The target is the DUF188 domain-containing protein from Bacillota, and the binder is a 64-residue minibinder.

Target sequence: MIIYVDGDSCPVISIIKNICEKKGIEYMVVKDFCHELNLPEENCVTVDSEKDSADLFIANRIEDGDFLITNDMGLASVVLGKDVTVINFYGEIINEYNVNAFLFQRHISQRERKNNIYRIRHKKRSQQNDDDFERVLLSKLTGGKYEA

Starting binder sequence: QIRMTEEEIRELERDFLEVRERILALAERARREGRMSDEQFERYLRIRERAMELQAEVLDELKQ

Folding the sequences together gives this model.
Amino acid sequence: MIIYVDGDSCPVISIIKNICEKKGIEYMVVKDFCHELNLPEENCVTVDSEKDSADLFIANRIEDGDFLITNDMGLASVVLGKDVTVINFYGEIINEYNVNAFLFQRHISQRERKNNIYRIRHKKRSQQNDDDFERVLLSKLTGGKYEA
Amino acid sequence: QIRMTEEEIRELERDFLEVRERILALAERARREGRMSDEQFERYLRIRERAMELQAEVLDELKQ
């Protein structure tokens, strides 16, 4: 089991690193420039900054039983063809039943901002978001399957 | 509920098409390179089909 991390704009890399190092779980951050992240070389792969390079790398490598940490719901929808646990940067579990709602909602929100249709802007990330993500990731890693 | 103008609806429809085409291309490439089994690709196609159904339902509601 490997945790793949879509490293572009990912605010939870340190949380993932700490959990994985404590539990002896393999993780791989995929990003266009790993040297900014101060991670062990074996835990980050640099991909070309060309469009979709990280997505293609993850989609080609991820396997049944792996985890994906991403806010890209397009990537999520492809990997959900495999038996992969998908968690977004806010700690929400993404599955085949809800991924399209997340994808659709994002496009509507983008259009509302572009056209000055006012909605409350996306909240600034807070410690609660980090705590929620950490709690959910720990739950899925130990999730009943091992504890029962 | 926010109603959208006809122009806004057309722009949203174009965005959905672009997104669906990008995602399909990613999945097709993974399939061609042998990284998705037939069963895994069929599961993706079911997710895609539900996306198209949801998008059509929402677009119809926005036009009303």
């Amino acid at each position: 089991m490997i945790i793949y991390v879509d490293g572009d704009s990912c605010p939870v890399i340190s949380i993932i690193k700490n959990i994985c190092e404590k539990k002896g779980i393999e993780y791989m951050v995929v990003k266009d420039f790993c040297h900014e992240l101060n991670l062990p070389e074996e835990n980050c792969v640099t991909v070309d900054s060309e469009k979709d390079s990280a997505d293609l790398f993850i989609a080609n490598r991820i396997e049944d039983g792996d985890f994906l940490i991403t806010n890209d719901m397009g990537l999520a929808s492809v990997v959900l063809g495999k038996d992969v646990t998908v968690i977004n940067f806010y700690g929400e579990i993404i599955n085949e039943y809800n991924v399209n709602a997340f994808l659709f909602q994002r496009h509507i929100s983008q259009r509302e901002r572009k056209n000055n249709i006012y909605r409350i802007r996306h909240k600034k990330r807070s410690q609660q978001n980090d705590d929620d993500f950490e709690r959910v990731l720990l739950s899925k890693l130990t999730g009943g399957k091992y504890e029962a | 509920q926010i109603r959208m103008t006809e122009e806004e609806i057309r722009e949203l429809e174009r965005d959905f098409l672009e997104v669906r085409e990008r995602i399909l291309a990613l999945a097709e490439r993974a399939r061609r390179e042998g990284r998705m089994s037939d069963e895994q690709f069929e599961r993706y196609l079911r997710i895609r089909e539900r996306a198209m159904e949801l998008q059509a339902e929402v677009l119809d509601e926005l036009k009303q």

Nobody measured binding here: every structure, and every effect described below, was computed by a structure prediction model.

Following E11D + I47N + L54E, the modelled complex showed badly impaired binding compared with the starting design. In that design, E11 on helix 1 formed a salt bridge with the target's R111. On helix 2, I47 sat against the target's L80 and E96 while its backbone hydrogen-bonded to N100, and L54 covered N100. The mutant's pose was too uncertain to say what replaced these contacts. Putting polar or charged groups where I47 and L54 had offered greasy ones may have hurt, but the three substitutions cannot be separated.

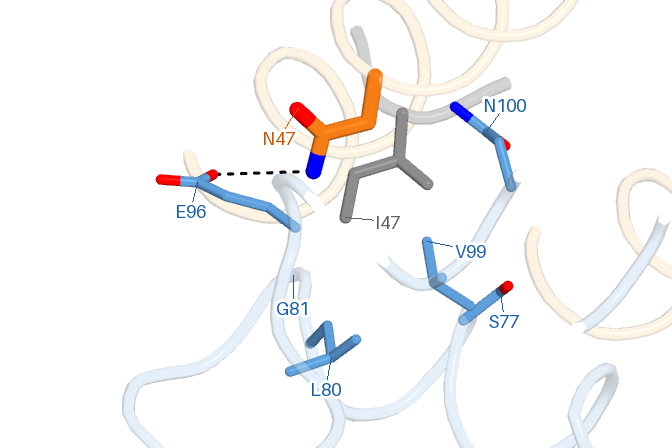
Close-up of I47N, with the old side chain in gray, the new one in orange and target residues including L80, E96 and N100 in blue. Each close-up shows one of several predicted models, with close polar atoms joined by dashes; some don't hold up in repeat predictions, and the text doesn't count them.

Against the target, the D15S + R35M mutant was predicted to perform far worse than the working design, still the starting sequence. D15, on helix 1, had paired its negative charge with the target's R111; S15 hydrogen-bonded to the target's H107 instead. In the loop between the helices, M35 kept what R35 had, contact with the target's N60 and a backbone hydrogen bond to K82. The likelier culprit is therefore position 15, where serine has no charge to offer R111.

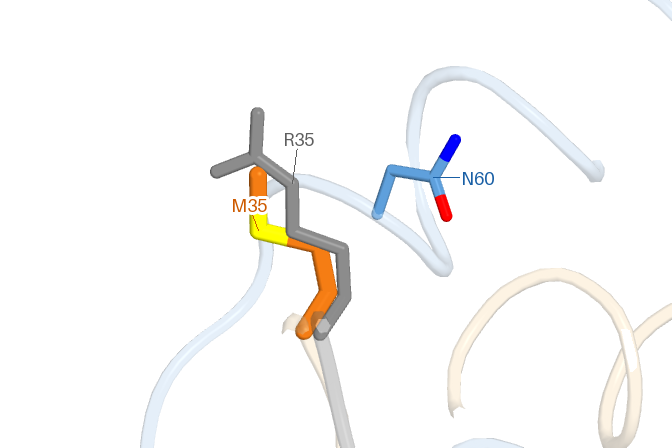
Close-up of R35M beside the target's N60.

Introducing Q1S + L12T was predicted to make the binder a tighter one than the working design. Position 1, at the N-terminal end, had no steady partner before, and S1 merely grazed the target's N115. On helix 1, T12 rested against the target's H107 just as L12 had. Contacts this similar do not explain the gain. Both substitutions were carried forward.

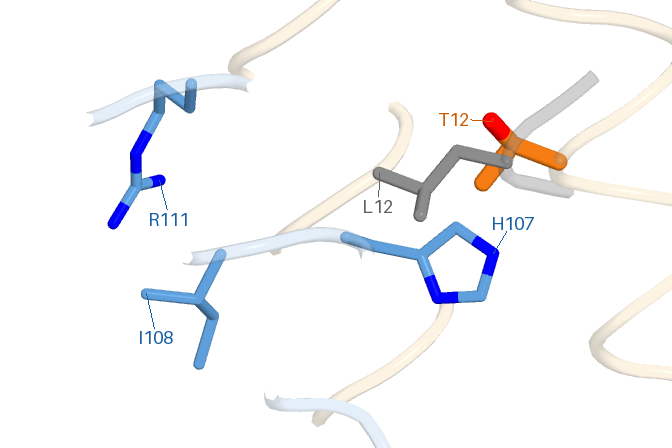
Close-up of L12T, with the target's H107, I108 and R111.

R22I + Q40E + E61S gave a mutant that was probably much looser than the working design, by the model's estimate. R22 on helix 1 had formed salt bridges with the target's D52 and D55. On helix 2, Q40 had hydrogen-bonded to the target's D64 and lain over G81 and K82, while E61 had paired with R111. No dependable pose came back for the mutant. One plausible reason is poorer charge matching: I22 and S61 cannot form salt bridges, and E40 would bring a negative charge towards D64.

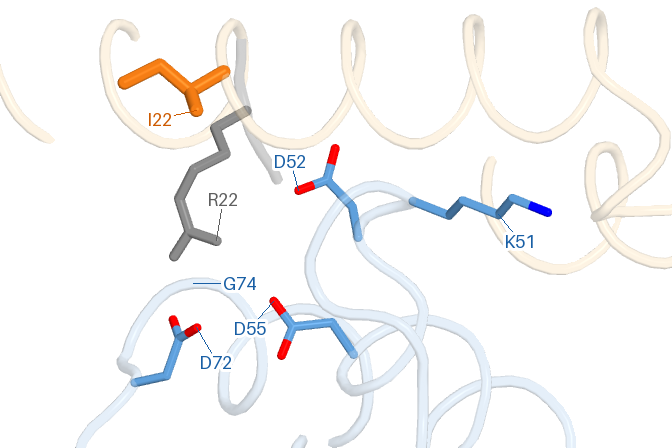
Close-up of R22I, with the target's K51, D52, D55, D72 and G74.

It was through I2N + A27R + R29N that the binder was next modified, and its predicted affinity for the target fell sharply. I2, near the N-terminus, had made only slight contact with the target's K114. On helix 1, A27 had nestled against the target's V78, and R29 had lain along L56. The mutant's own contacts could not be read with any confidence. A long, charged arginine in place of a small alanine facing a valine is a reasonable suspect, though the other two changes came with it.

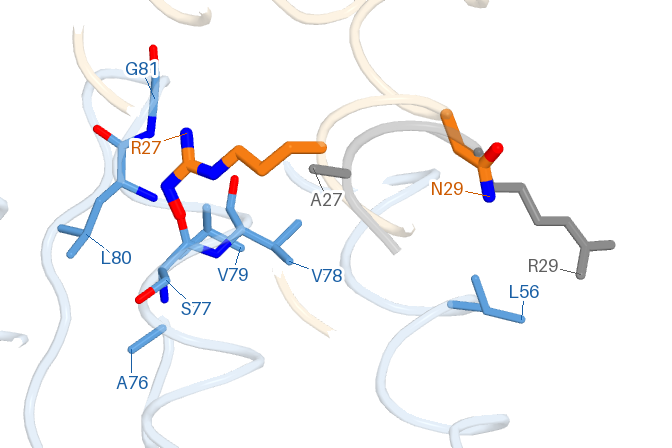
Close-up of A27R and R29N, with target residues including L56 and V78.

Versus the working design, the R22H + M36D + L54T mutant was probably the weaker binder by a wide margin, according to the model. Its pose shifted. H22 only brushed the target's D52, D55 and G74, where R22 had held both aspartates in salt bridges. In the loop, D36 left V78, which M36 had covered, and skimmed N60. On helix 2, T54 kept a light touch on N100 but lost F104. The backbone hydrogen bond from R35 to K82 and the one from Q40 to D64 also went. Smaller or more polar side chains probably covered the target's surface less well, with no way to rank the three.

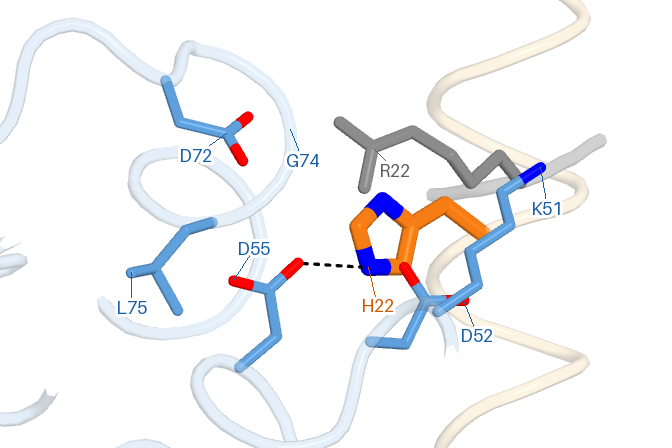
Close-up of R22H, with target residues including D52, D55 and G74.

Following M36Q + L54W + Q55I, the predicted complex showed severely impaired binding. M36 had covered the target's V78 from the loop; on helix 2, L54 had touched N100 and F104, and Q55 had also leaned on F104. The model could not place the mutant reliably, so the new contacts are unknown. Tryptophan is much larger than leucine and may not have fitted at 54, but that remains a guess among three changes.

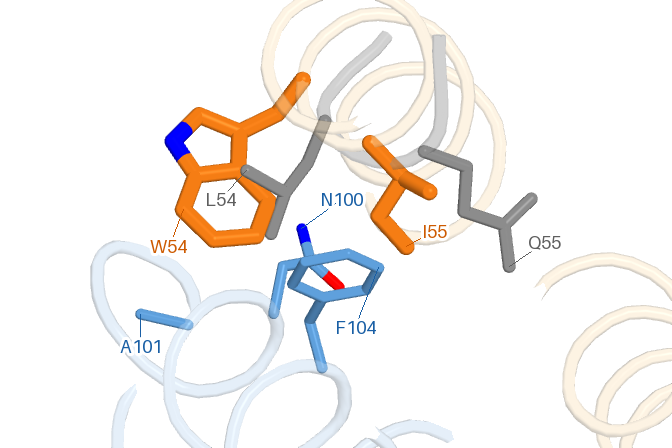
Close-up of L54W and Q55I, with the target's N100, A101 and F104.

Against the target, the R50Y + Q55Y mutant was predicted to perform far worse than the working design. Both positions are on helix 2. R50 had formed a salt bridge with the target's E96, whereas Y50 just grazed N100. Y55 stayed against F104, as Q55 had. Nearby, R43 lost the hydrogen bond its side chain had made to the backbone of G81. Losing the charge pair with E96 may have contributed, since tyrosine carries no positive charge.

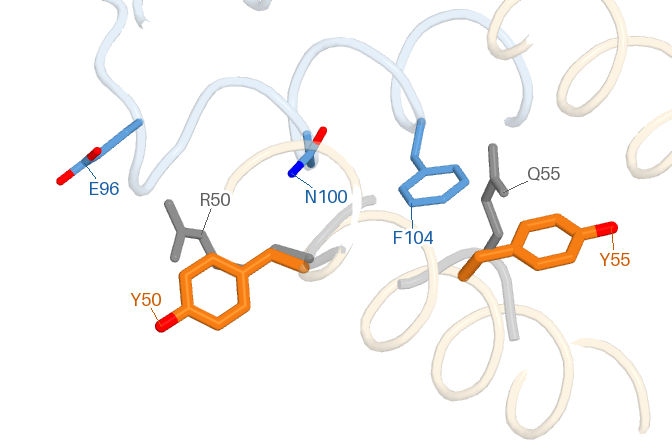
Close-up of R50Y and Q55Y, with the target's E96, N100 and F104.

With E8Q + R20L introduced, the binder became, by prediction, a tighter one than the working design. Both residues lie on helix 1. E8 had formed a salt bridge with the target's K114; Q8 gave that up and only skimmed R111. R20 had no steady partner, while L20 came lightly against L103. Around them, T12 gained a backbone hydrogen bond to H107 and contact with R111, and F16 reached L103. The added greasy surface of L20 near L103 may have helped, although E8Q was not tested apart from it. Q8 and L20 joined S1 and T12 in the working design.

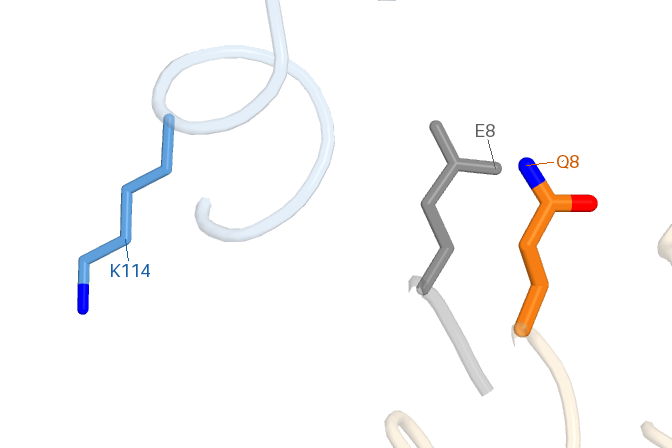
Close-up of E8Q beside the target's K114.

E11D + T12N + R35A yielded a mutant probably indistinguishable from the working design, as the model saw it. D11 lost the salt bridge that E11 had made with the target's R111. N12 kept its backbone hydrogen bond to H107 but gave up T12's hydrogen bond to R111. A35 held the same place against N60 and the same backbone hydrogen bond to K82, and L59 on helix 2 lost F104. Why these losses cost so little is not clear from the contacts. The arginine side chain at 35, at least, looked dispensable. The working design stayed as it was.

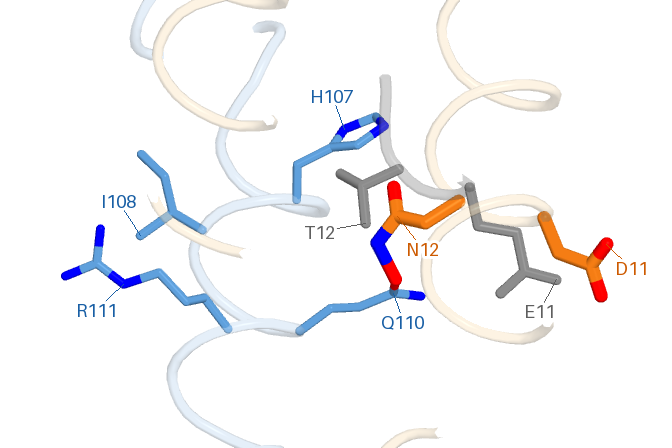
Close-up of T12N and E11D, with the target's H107, I108, Q110 and R111.

It was through R35Y + I47N + V58I that the binder was modified next, and its predicted affinity fell steeply. Y35 kept the loop's contacts with the target's N60 and K82, and I58, on helix 2, stayed against F104 as V58 had. N47 kept the backbone hydrogen bond to N100 and added a hydrogen bond to E96, but lost L80. Elsewhere, E33 and Q40 lost their hydrogen bonds to N60 and D64, and Y44 lost S77; new contacts from I2 to E112 and R43 to E96 did not compensate. Polar asparagine is probably a poor match for the greasy L80.

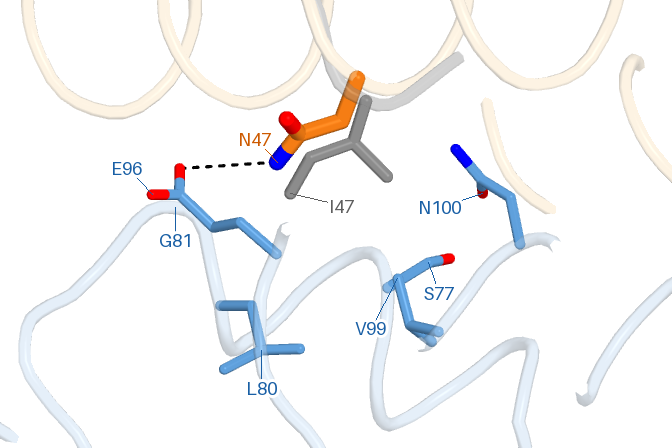
Close-up of I47N, with target residues including L80, E96 and N100.

Versus the working design, the I47H + V58F mutant was probably a much weaker binder, again by computation. I47 had rested on the target's L80 and E96, and V58 on F104, both from helix 2. The model settled on no trustworthy arrangement for the mutant. Histidine, like asparagine, is more polar than isoleucine, which may suit the site beside L80 poorly, but V58F could also have contributed.

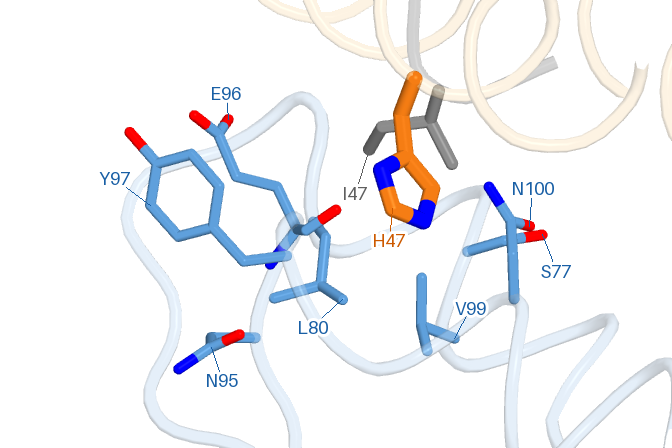
Close-up of I47H, with the mutant laid onto the earlier design's pose and target residues including L80, E96 and N100.

Following T12D + D15Q + Q40W, the modelled complex showed strongly impaired binding. On helix 1, D12 still met the target's H107 but lost R111 and the backbone hydrogen bond, and Q15 swapped its salt bridge with R111 for a hydrogen bond to R106. W40, on helix 2, hydrogen-bonded to the backbone of V78 and covered V78, G81 and K82, but lost D64. E11 also let go of R111, F16 lost L103, and R35 lost its backbone hydrogen bond to K82, while L54 gained F104. The loss of both acidic partners of R111 is a likely part of the cost, one that the broad tryptophan did not make good.

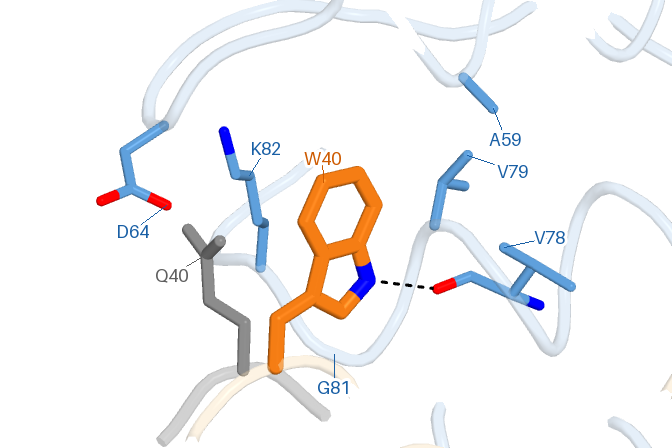
Close-up of Q40W, with target residues including D64, V78, G81 and K82.

Against the target, the D15S + Q40E mutant was predicted to perform far worse than the working design. The model placed it in a different pose. S15 merely brushed the target's L103 and R106 and no longer engaged R111. E40 lost D64, G81 and K82, and its backbone hydrogen-bonded to N60. Serine's missing charge at 15 is again a plausible cause, but Q40E came with it and the whole pose had changed.

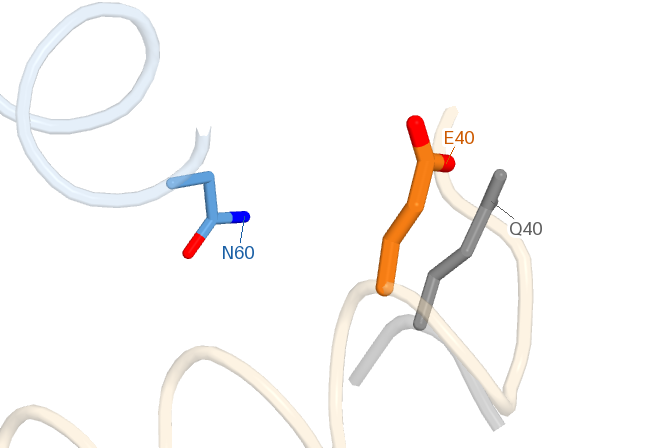
Close-up of Q40E near the target's N60, with the old binder laid onto the new pose.

Introducing A27R + A51G was predicted to make the binder a far weaker one. A27, on helix 1, had sat against the target's V78, and A51, on helix 2, against N100. No pose could be trusted for the mutant. A27R had now appeared in two mutants with different companions, and both were predicted to be far weaker, so the suspicion grew that a bulky charge does not belong opposite V78.

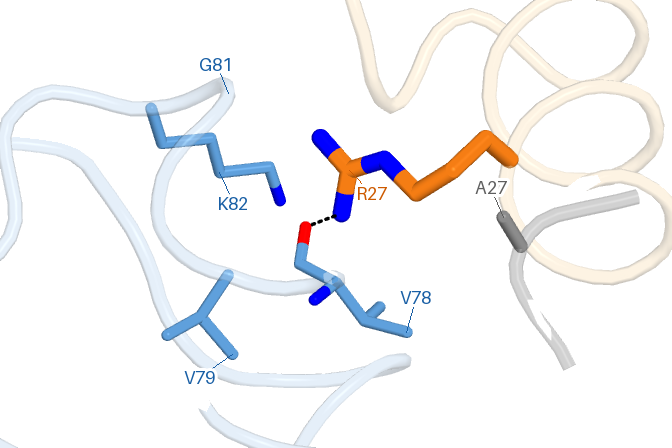
Close-up of A27R, with the target's V78, V79, G81 and K82.

R43Y + R50L produced a mutant probably much looser than the working design, on the model's reckoning. From helix 2, R43 had used its side chain to hydrogen-bond to the backbone of the target's G81 and had lain against that glycine. R50 by this stage only skimmed E96 and N100. The mutant's contacts could not be assigned. Tyrosine may not have replaced arginine's hold on G81, though R50L was not ruled out.

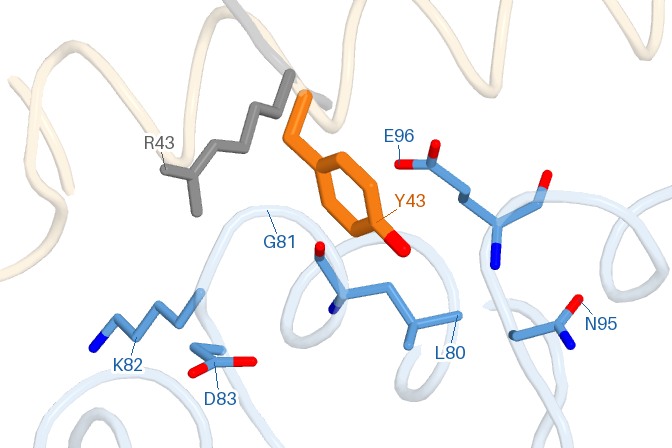
Close-up of R43Y, with the mutant laid onto the earlier design's pose and target residues including G81, D83 and E96.

It was through R35A + R50N that the binder was modified, and its predicted affinity held steady. A35 preserved the contact with the target's N60 and the backbone hydrogen bond to K82. N50 still grazed N100 but left E96, which R50 had only lightly touched. With so little contact changed, a level result is unsurprising. Neither substitution was kept.

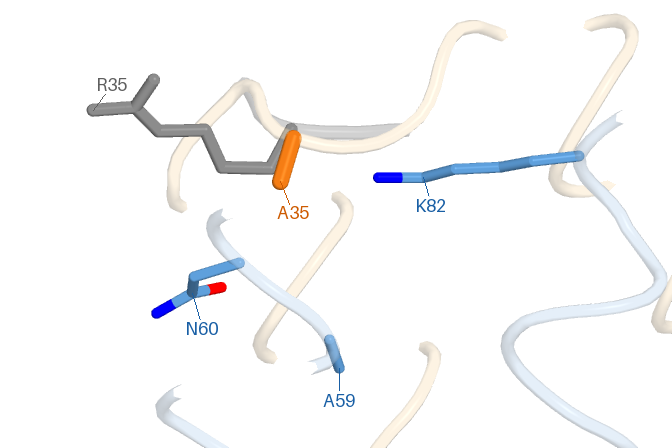
Close-up of R35A, with the target's A59, N60 and K82.

Versus the working design, the R29Q + R35A + V58M mutant was probably the stronger binder, in the model's view. Q29 stayed along the target's L56, A35 kept N60 and K82, and M58 remained against F104. R22 gained contact with K51, and E33 settled more closely on N60. M58 may cover F104 better, being longer and more flexible than valine, but the contacts do not single out any one change. All three were carried forward.

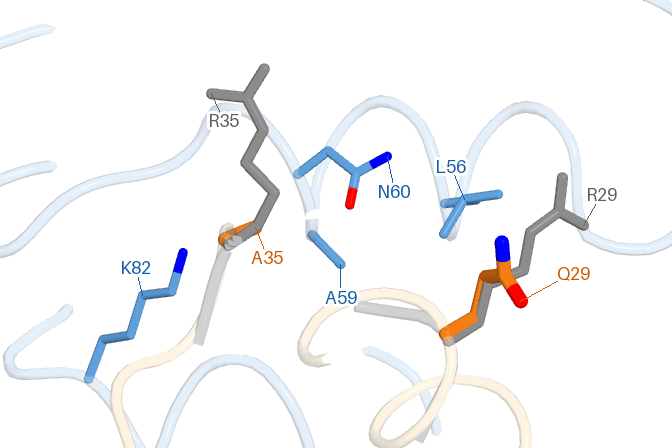
Close-up of R35A and R29Q, with the target's L56, A59, N60 and K82.

Following L26M + Q55M, the predicted complex showed essentially unchanged binding. M26, on helix 1, kept the target's D55, L56, L75 and V78, and M55, on helix 2, kept F104. Methionine is also flexible and greasy, much like the leucine it replaced at 26, which fits the level result there. The working design was left alone.

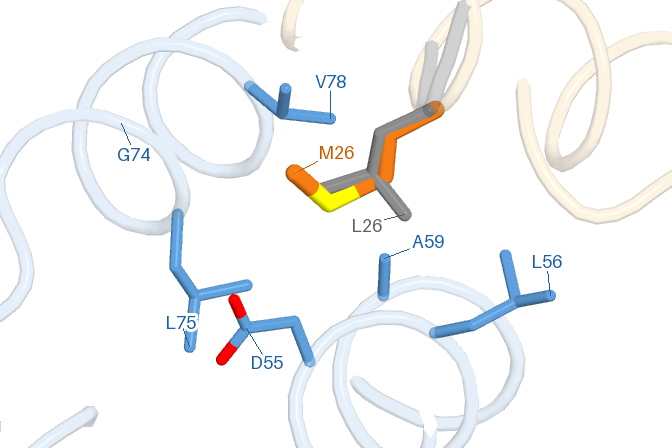
Close-up of L26M, with target residues including D55, L56, L75 and V78.

The overall best was therefore the mutant carrying Q1S, E8Q, L12T, R20L, R29Q, R35A and V58M, predicted to bind far more strongly than the start.

Final binder sequence: SIRMTEEQIRETERDFLEVLERILALAEQARREGAMSDEQFERYLRIRERAMELQAEMLDELKQ

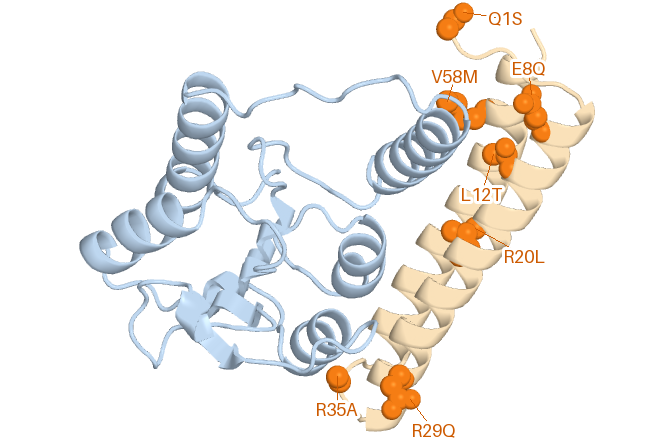
The whole final complex, with the target in pale blue, the binder in pale orange and the side chains that differ from the start as orange spheres.

For this target, the predictions favor an acid at binder position 15 facing the target's R111: serine and glutamine there appeared only in much weaker mutants. E11 supports the same arginine in the final model, though aspartate was tolerated once. T12 adds contacts with H107 and R111. Position 47 favors isoleucine against L80, not asparagine or histidine, and 54 favors leucine over glutamate, threonine or tryptophan. Position 27 should stay small beside V78, and M36 is best left in place.

Among the polar positions, R22, Q40 and R43 are worth keeping, since every replacement tried fell in a much weaker mutant. At 35 the backbone seems to do the work, so alanine suffices. Methionine at 58 suits F104, at least in the company it kept, and methionine was also tolerated at 26 and 55. What to avoid is acid or bulk at 40, a large charge at 27 and polar groups at 47. Because nearly all these changes were made in combination, each preference is a lead to test singly, not a settled rule.